# Designing a minibinder for a glyoxalase-family protein

The target is a glyoxalase/fosfomycin resistance/dioxygenase domain-containing protein from Microbacteriaceae. Its binding site spans a surface of β-strands and the neighbouring helices and loops.

Target sequence: MPVRHLSRVNAGARGRAGALTQGLAYADAASYPRPMAGPIPYLSFDGTARDALEHYREVFGGDVVLHTYAEFGRDDGPEGHIAHGALQGPVDVFASDAAPGEATLELRGILFSLLGASDPATLERWFAALAETGEVIDALALKPWGDHDGQVRDRFGVTRLIGYQGSRTLDDDRSAHSVTRH

Starting binder, 92 residues: GYEERLAQLEQYRRQLHEIIREGDPKSNEFKKNFFRLLPIAPFSVGLSLTAEEIKEYRKMNKEELNEMVDELIDELKEEVDPQEEARRRRAQ

Predicted complex (target, then binder):
């Protein structure tokens, strides 16, 4: 007879318990920002999902959770390929390796917005880190409307819009989010 | 907000039950759909499943999976902290 209550509680608490190893130093984890509420991209790779999530962890920080085809009991792809993976942190990402015959990512005309996602210094570091092995589409710089933004395509083909508001001389009714620019 | 996060967990519960009802737990299609969605529920509240938990869930029949889903979602709803939501509203 399975001990379902104890197992499930421990599993959920263990995940959070790992996040609480500095536990009482973060005595009120609920006072910190919760995981983002907007849509989380689910990216489909051709065998490189692990590499991509580890790269994003190195750039953005956070924790990577990986489940392989073998762990899911799937036999319709290589055992070590990623059946489901997640980066949880300042920038959330889901990823998997496609089974044979399934599509993999090919992005044109799509930007994943990180506008205002962190403080300016952090956003500058993220941009530079992605650009190091990727391609700068538009430099992260002050724009005529007073905000900083830029576009970078990383080595996996994912393009991000990164930016922050500059010093304010007017109300936020002219925020960069209401005007799309490339 | 707090209410939106509770509603999202209830949506995951309904979707997981539907996958269990419609699918065959031994098929690759079920394993793809169910085990891809199942980890997203704890992720939404900052938690994760372990490989050992997935291994145990793979052994379950439909009745056991439905019970496990209900217990998991109920436990996750307790992780949605009304105090944390109140602090976020004050800080904005």
């Amino acid at each position: 007879m399975p001990v379902r209550h104890l197992s499930r509680v421990n599993a959920g608490a263990r995940g959070r318990a790992g996040a609480l190893t500095q536990g009482l130093a973060y005595a009120d984890a609920a006072s910190y920002p919760r995981p983002m509420a907007g849509p989380i991209p689910y990216l489909s790779f051709d065998g490189t999902a692990r590499d991509a999530l580890e790269h994003y962890r190195e750039v953005f920080g956070g924790d990577v959770v990986l489940h392989t085809y073998a762990e899911f009991g799937r036999d319709d792809g290589p055992e070590g390929h990623i059946a489901h993976g997640a980066l949880q942190g300042p920038v959330d990402v889901f990823a998997s390796d496609a089974a044979p015959g399934e599509a993999t990512l090919e992005l044109r005309g799509i930007l994943f917005s990180l506008l205002g996602a962190s403080d300016p210094a952090t956003l500058e570091r993220w941009f530079a880190a992605l650009a190091e092995t990727g391609e700068v589409i538009d430099a992260l710089a002050l724009k005529p409307w007073g905000d900083h933004d830029g576009q970078v395509r990383d080595r996996f083909g994912v393009t991000r819009l990164i930016g922050y508001q500059g010093s304010r001389t007017l109300d936020d009714d002219r925020s960069a989010h209401s005007v799309t620019r490339h | 907000g707090y209410e939106e996060r509770l509603a999202q967990l209830e949506q995951y519960r309904r979707q997981l039950h539907e996958i269990i009802r419609e699918g065959d737990p031994k098929s690759n299609e079920f394993k793809k759909n169910f085990f891809r969605l199942l980890p997203i529920a704890p992720f939404s509240v900052g938690l994760s499943l372990t490989a050992e938990e997935i291994k145990e869930y793979r052994k379950m029949n439909k009745e056991e999976l439905n019970e496990m889903v209900d217990e998991l979602i109920d436990e996750l709803k307790e992780e949605v902290d009304p105090q944390e939501e109140a602090r976020r509203r004050r800080a904005q």

All structures and binding effects here are computed estimates that experiments would have to confirm.

Initially, binder helix 2 supplies most of the interface, while helix 3 lies against target E71, F72 and G73. Each variant is built from and compared with the reference, the best design so far, and its substitutions are carried forward only if it outperforms that design.

## K32E, F35V and D81H

What happens with K32E and F35V in helix 2, plus D81H in helix 4?

Result: Predicted affinity decreases sharply, and the binder cannot be placed reliably. In the reference, binder K32 forms a salt bridge with target E102, and binder F35 rests against target F72. Reversing the charge and removing the ring could each be costly, though neither is tested alone. Binder D81 has no steady contact to lose.

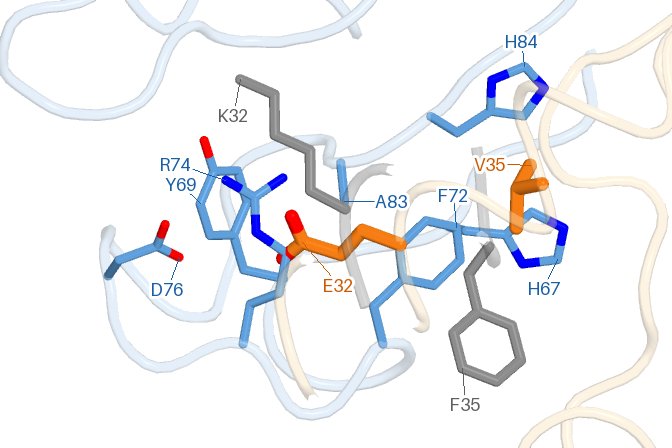
K32E and F35V overlaid on the earlier pose near target F72, R74 and H84, with old side chains gray, new ones orange and target residues blue. Throughout, dashed lines are the polar contacts of just the one model drawn; a bond that most other predictions lack is treated as absent in the text.

## L47M and I54V

How does the binder fare with L47M in a loop and I54V in helix 3?

Result: This variant is expected to be a much weaker binder. Binder M47 grazes target R16 and Q88, where leucine has no steady partner, and V54 still touches target F72. The binder repositions, however: its V45 reaches target Q88, while its F43 loses both Q88 and A86. That disturbance may explain the decline.

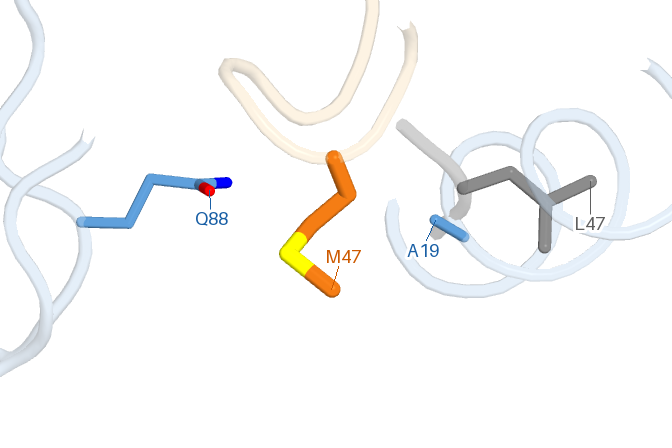
L47M near target A19 and Q88, with the old binder overlaid on the new pose.

## I40L, E53Y and R88K

What follows from I40L in helix 2, E53Y in helix 3 and R88K in helix 4?

Result: The combination strongly underperforms in silico. Binder L40 keeps the contact with target F94, and Y53 gains target L20 and G23. Binder K88 now sits near target R4, possibly causing repulsion, but the contacts do not clearly account for so large a drop.

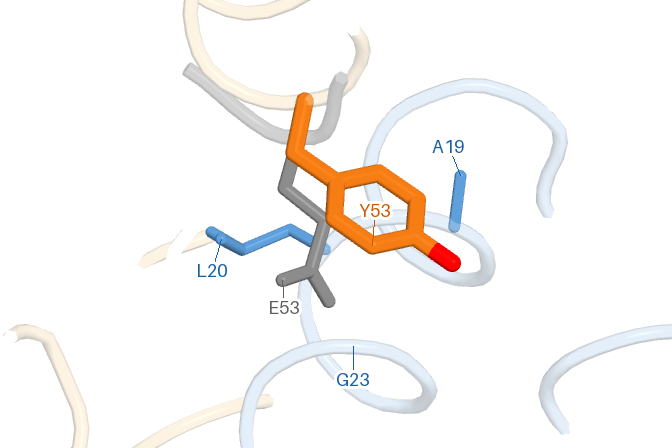
E53Y beside target A19, L20 and G23, with the old binder overlaid on the new pose.

## P39A and M68I

What do P39A in helix 2 and M68I in helix 4 do?

Result: The pair is expected to enhance affinity and becomes the reference. Binder A39 touches target H84, as proline does, while position 68 has no steady contact either way. In the adjusted pose, binder R36 gains target H84 and binder I54 gains target H67. Alanine restores a backbone hydrogen-bond donor and may let the helix settle better, although M68I could also contribute.

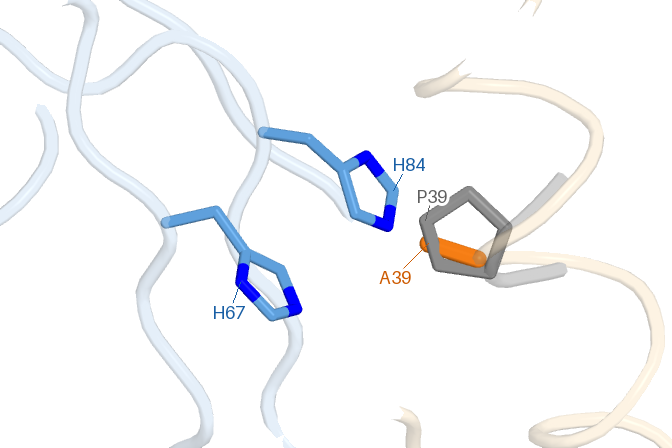
P39A beside target H67 and H84, with the old binder overlaid on the new pose.

## K26E, P42A and P82A

What comes of K26E in a loop, P42A in helix 2 and P82A in helix 4?

Result: Predicted affinity increases, making this the new reference. None of these positions contacts the target steadily, before or after, so direct contacts do not explain the gain. Replacing two prolines may regularize the helices and alter how the binder sits, but no single substitution can take the credit.

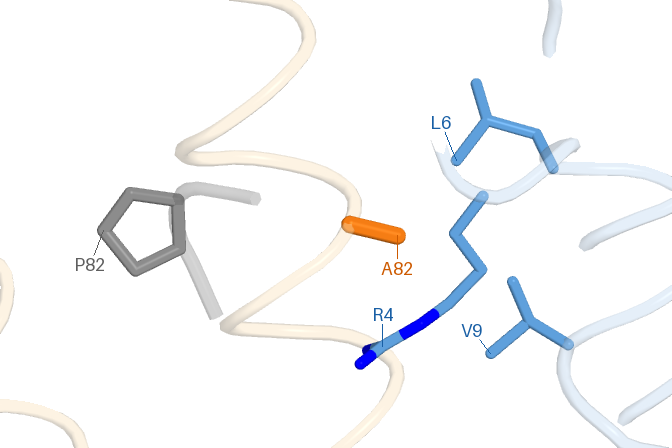
P82A with target R4, L6 and V9, the old binder overlaid on the new pose.

## R36N and I54W

How do R36N in helix 2 and I54W in helix 3 compare with the reference?

Result: Together they are expected to hurt binding. Binder N36 keeps a hydrogen bond to target Y42, adds one to the A83 backbone and removes a positive charge near R74. Binder W54 adds a hydrogen bond to target H67. Yet binder F43, A51 and R58 lose their contacts with target I40, E71 and F72, respectively. The bulky tryptophan may displace its neighbours.

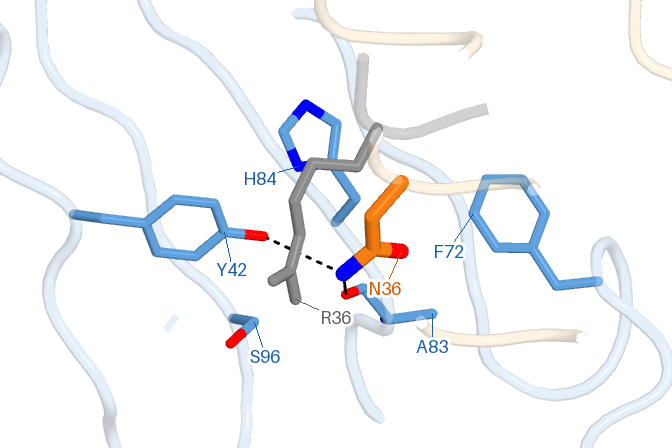
R36N among target Y42, A83, H84 and S96.

## E79R and A86I

What is the effect of E79R and A86I, both in helix 4?

Result: Predicted affinity is essentially unchanged, so the reference stays. Binder position 79 trades a faint touch on target L24 for contact with Y26. Binder position 86 leaves target Y32 and only brushes A27. The gain and loss may offset each other.

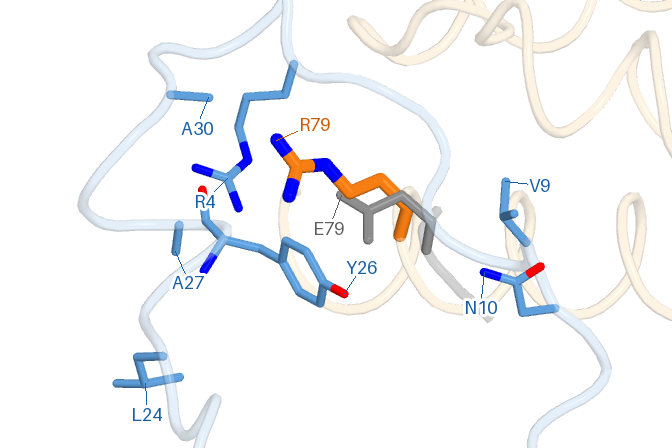
E79R near target L24, Y26 and A27.

## L47F and E85R

Does anything change with L47F in the loop and E85R in helix 4?

Result: The variant performs about the same in silico and is not kept. Binder L47 lies against target L20 and G23, whereas phenylalanine meets L20 and T21, apparently exchanging one hydrophobic fit for another. Binder position 85 has no steady partner with either charge.

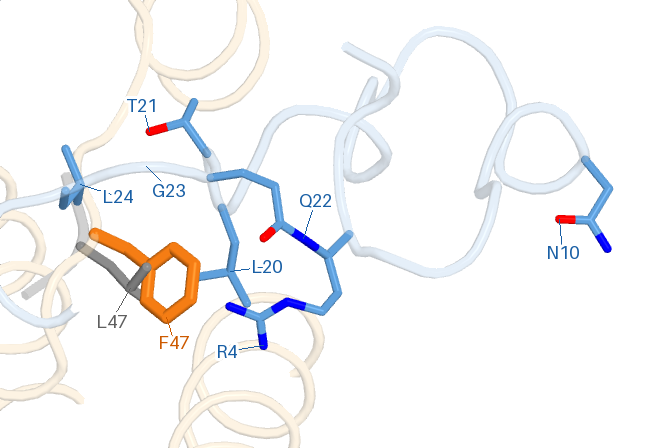
L47F beside target L20, T21 and G23.

## N28L, A51E and E71S

What about N28L in helix 2, A51E in helix 3 and E71S in helix 4?

Result: These substitutions are expected to reduce affinity. Binder N28 hydrogen-bonds to both the side chain and backbone of target D75, which leucine's side chain cannot do. Binder E51 puts a negative charge against target E71, and binder R36 loses its bond to target Y42. These costs plausibly outweigh a new hydrogen bond between binder S71 and target R4.

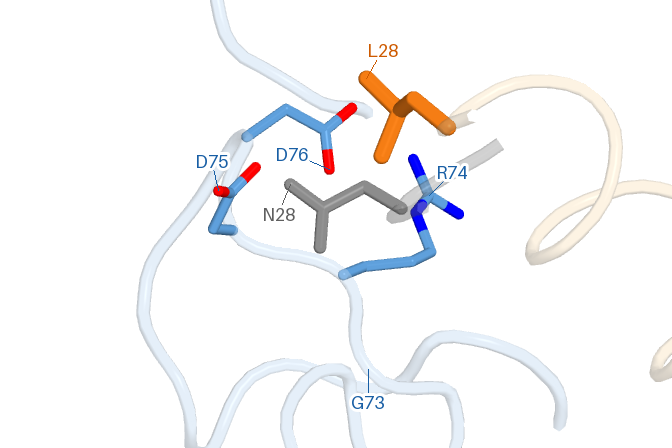
N28L beside target R74, D75 and D76.

## K31T, F43H and E85F

Where do K31T and F43H in helix 2, with E85F in helix 4, leave the design?

Result: It underperforms in silico by a wide margin. Binder T31 touches target F72 and R74 but lacks lysine's hydrogen bond to the G73 backbone. Binder F43 nestles among target I40, A86, Q88, D92 and F94. Histidine hydrogen-bonds to D92 but loses I40 and A86, suggesting that a smaller, polar ring suits this patch poorly. Binder position 85 still has no steady contact.

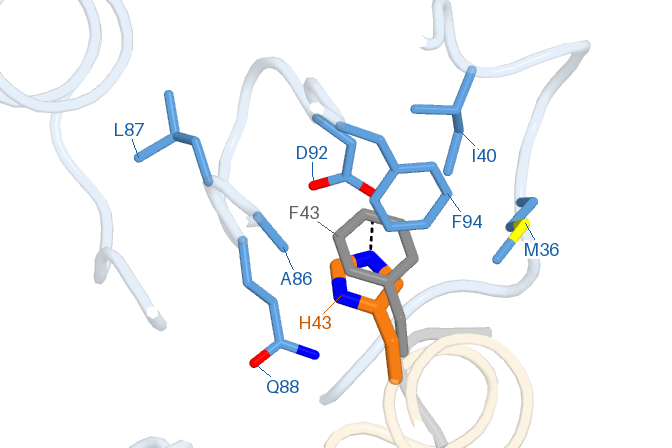
F43H among target I40, A86, Q88, D92 and F94.

## S44Y, E71R and E85Q

How does the design respond to S44Y in helix 2, with E71R and E85Q in helix 4?

Result: No real change in affinity is expected, and the reference stands. Binder Y44 makes fuller contact with target M36 than serine does, binder R71 reaches target V3, and binder E79 gains a salt bridge with target R8. Binder Q85 has no steady partner. These additions apparently bring little net benefit.

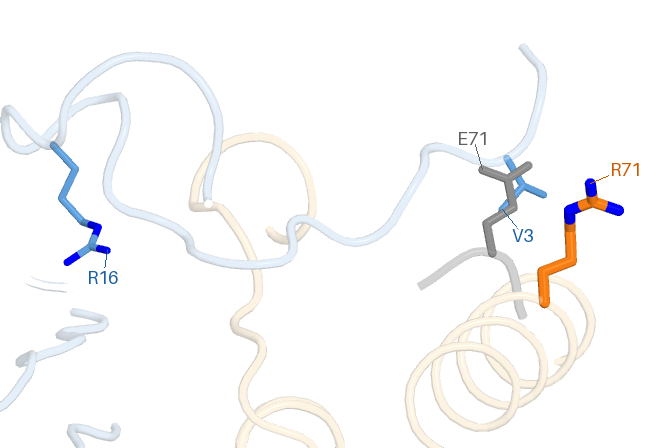
E71R near target V3 and R16.

## A39F, I68M and A82P

What happens when A39F in helix 2 accompanies the helix 4 reversions I68M and A82P?

Result: This is expected to be a weaker binder. Binder F39 touches target H67 and F72 as well as H84, but binder R36 and I40 both lose H84, suggesting crowding. Neither reverted position contacts the target steadily, yet both undo parts of earlier improvements and may share responsibility.

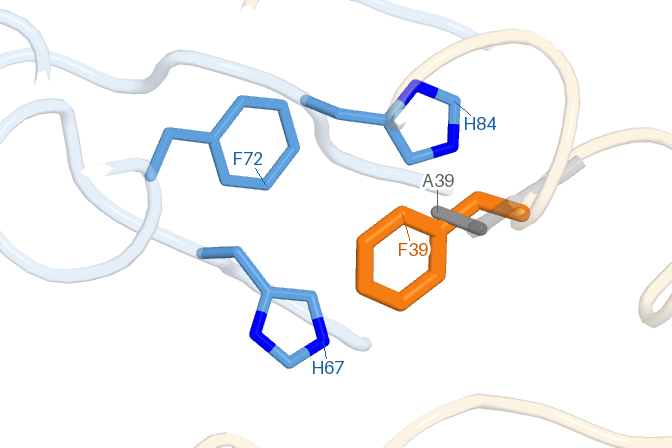
A39F among target H67, F72 and H84.

## L49T, E71M and E78M

What do L49T in the loop and E71M and E78M in helix 4 bring?

Result: Predicted affinity holds about level, leaving the reference in place. Binder L49 only skims target A19 and H67, while threonine hydrogen-bonds to H67 through both backbone and side chain. Those bonds may merely replace bonds to water. Neither methionine finds a steady partner.

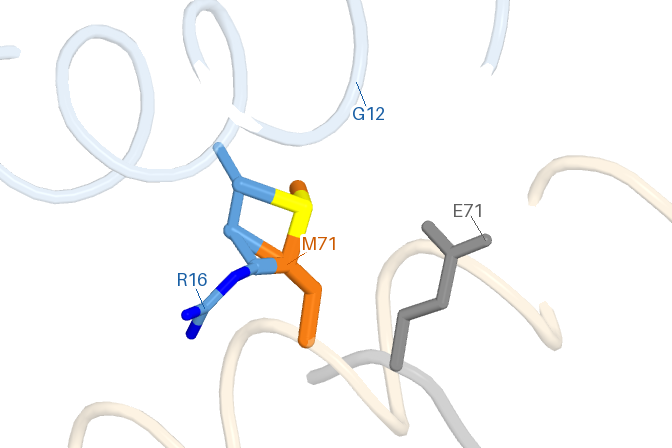
E71M with target G12 and R16.

## F43L and L49Q

How does the binder do with F43L in helix 2 and L49Q in the loop?

Result: The pair underperforms in silico. Binder L43 keeps its backbone hydrogen bond and contact with target Q88 but loses I40, A86, D92 and F94. Binder Q49 moves to target L6. As with histidine, poorer coverage by residue 43 is a plausible cause.

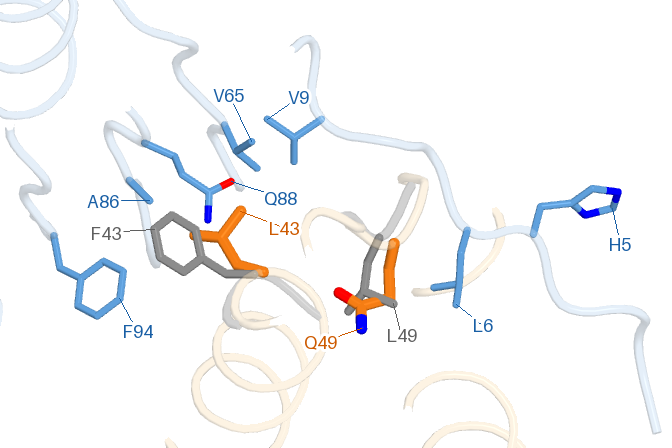
F43L and L49Q with target L6, A86, Q88 and F94, the old binder overlaid on the new pose.

## V45F, Y57L and R58F

What follows from V45F in helix 2, with Y57L and R58F in helix 3?

Result: A large reduction in affinity is expected. Binder R58 lies along target F72 and G73, whereas phenylalanine merely grazes E71, and binder R36 loses target H84. Binder position 45 swaps a faint touch on target P33 for one on D28, and position 57 has no steady contact. Losing arginine's reach may matter, though it is not tested alone.

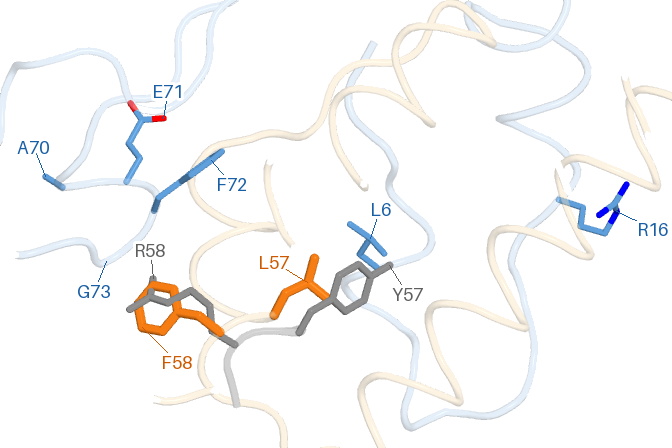
R58F and Y57L with target E71, F72 and G73.

## What this target wants from a binder

The best design carries K26E, P39A, P42A, M68I and P82A. It is expected to be a much stronger binder than the start, and its interface is modelled with confidence.

Final sequence: GYEERLAQLEQYRRQLHEIIREGDPESNEFKKNFFRLLAIAAFSVGLSLTAEEIKEYRKMNKEELNEIVDELIDELKEEVDAQEEARRRRAQ

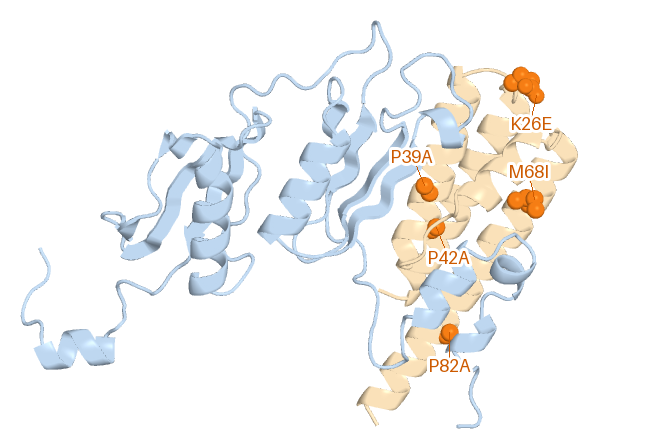
The final complex, with the target pale blue, the binder pale orange and side chains that differ from the start as orange spheres.

The predictions favor a hydrophobic centre: binder F43 covering the patch around target A86 and F94, I40 against target H84 and F94, and F35 and I54 against target F72. Around it, they favor binder N28 hydrogen-bonding to target D75, K31 to the G73 backbone and R36 to Y42, with K32 pairing with target E102 and the long R58 reaching F72 and G73.

They also favor alanine over proline at binder positions 39, 42 and 82, while position 85 appears tolerant. Changes to avoid include a smaller or polar residue at binder 43, extra bulk at 39 or 54, and acids at 32 or 51 facing the target's own acids. Because every variant combines substitutions, each preference remains an inference.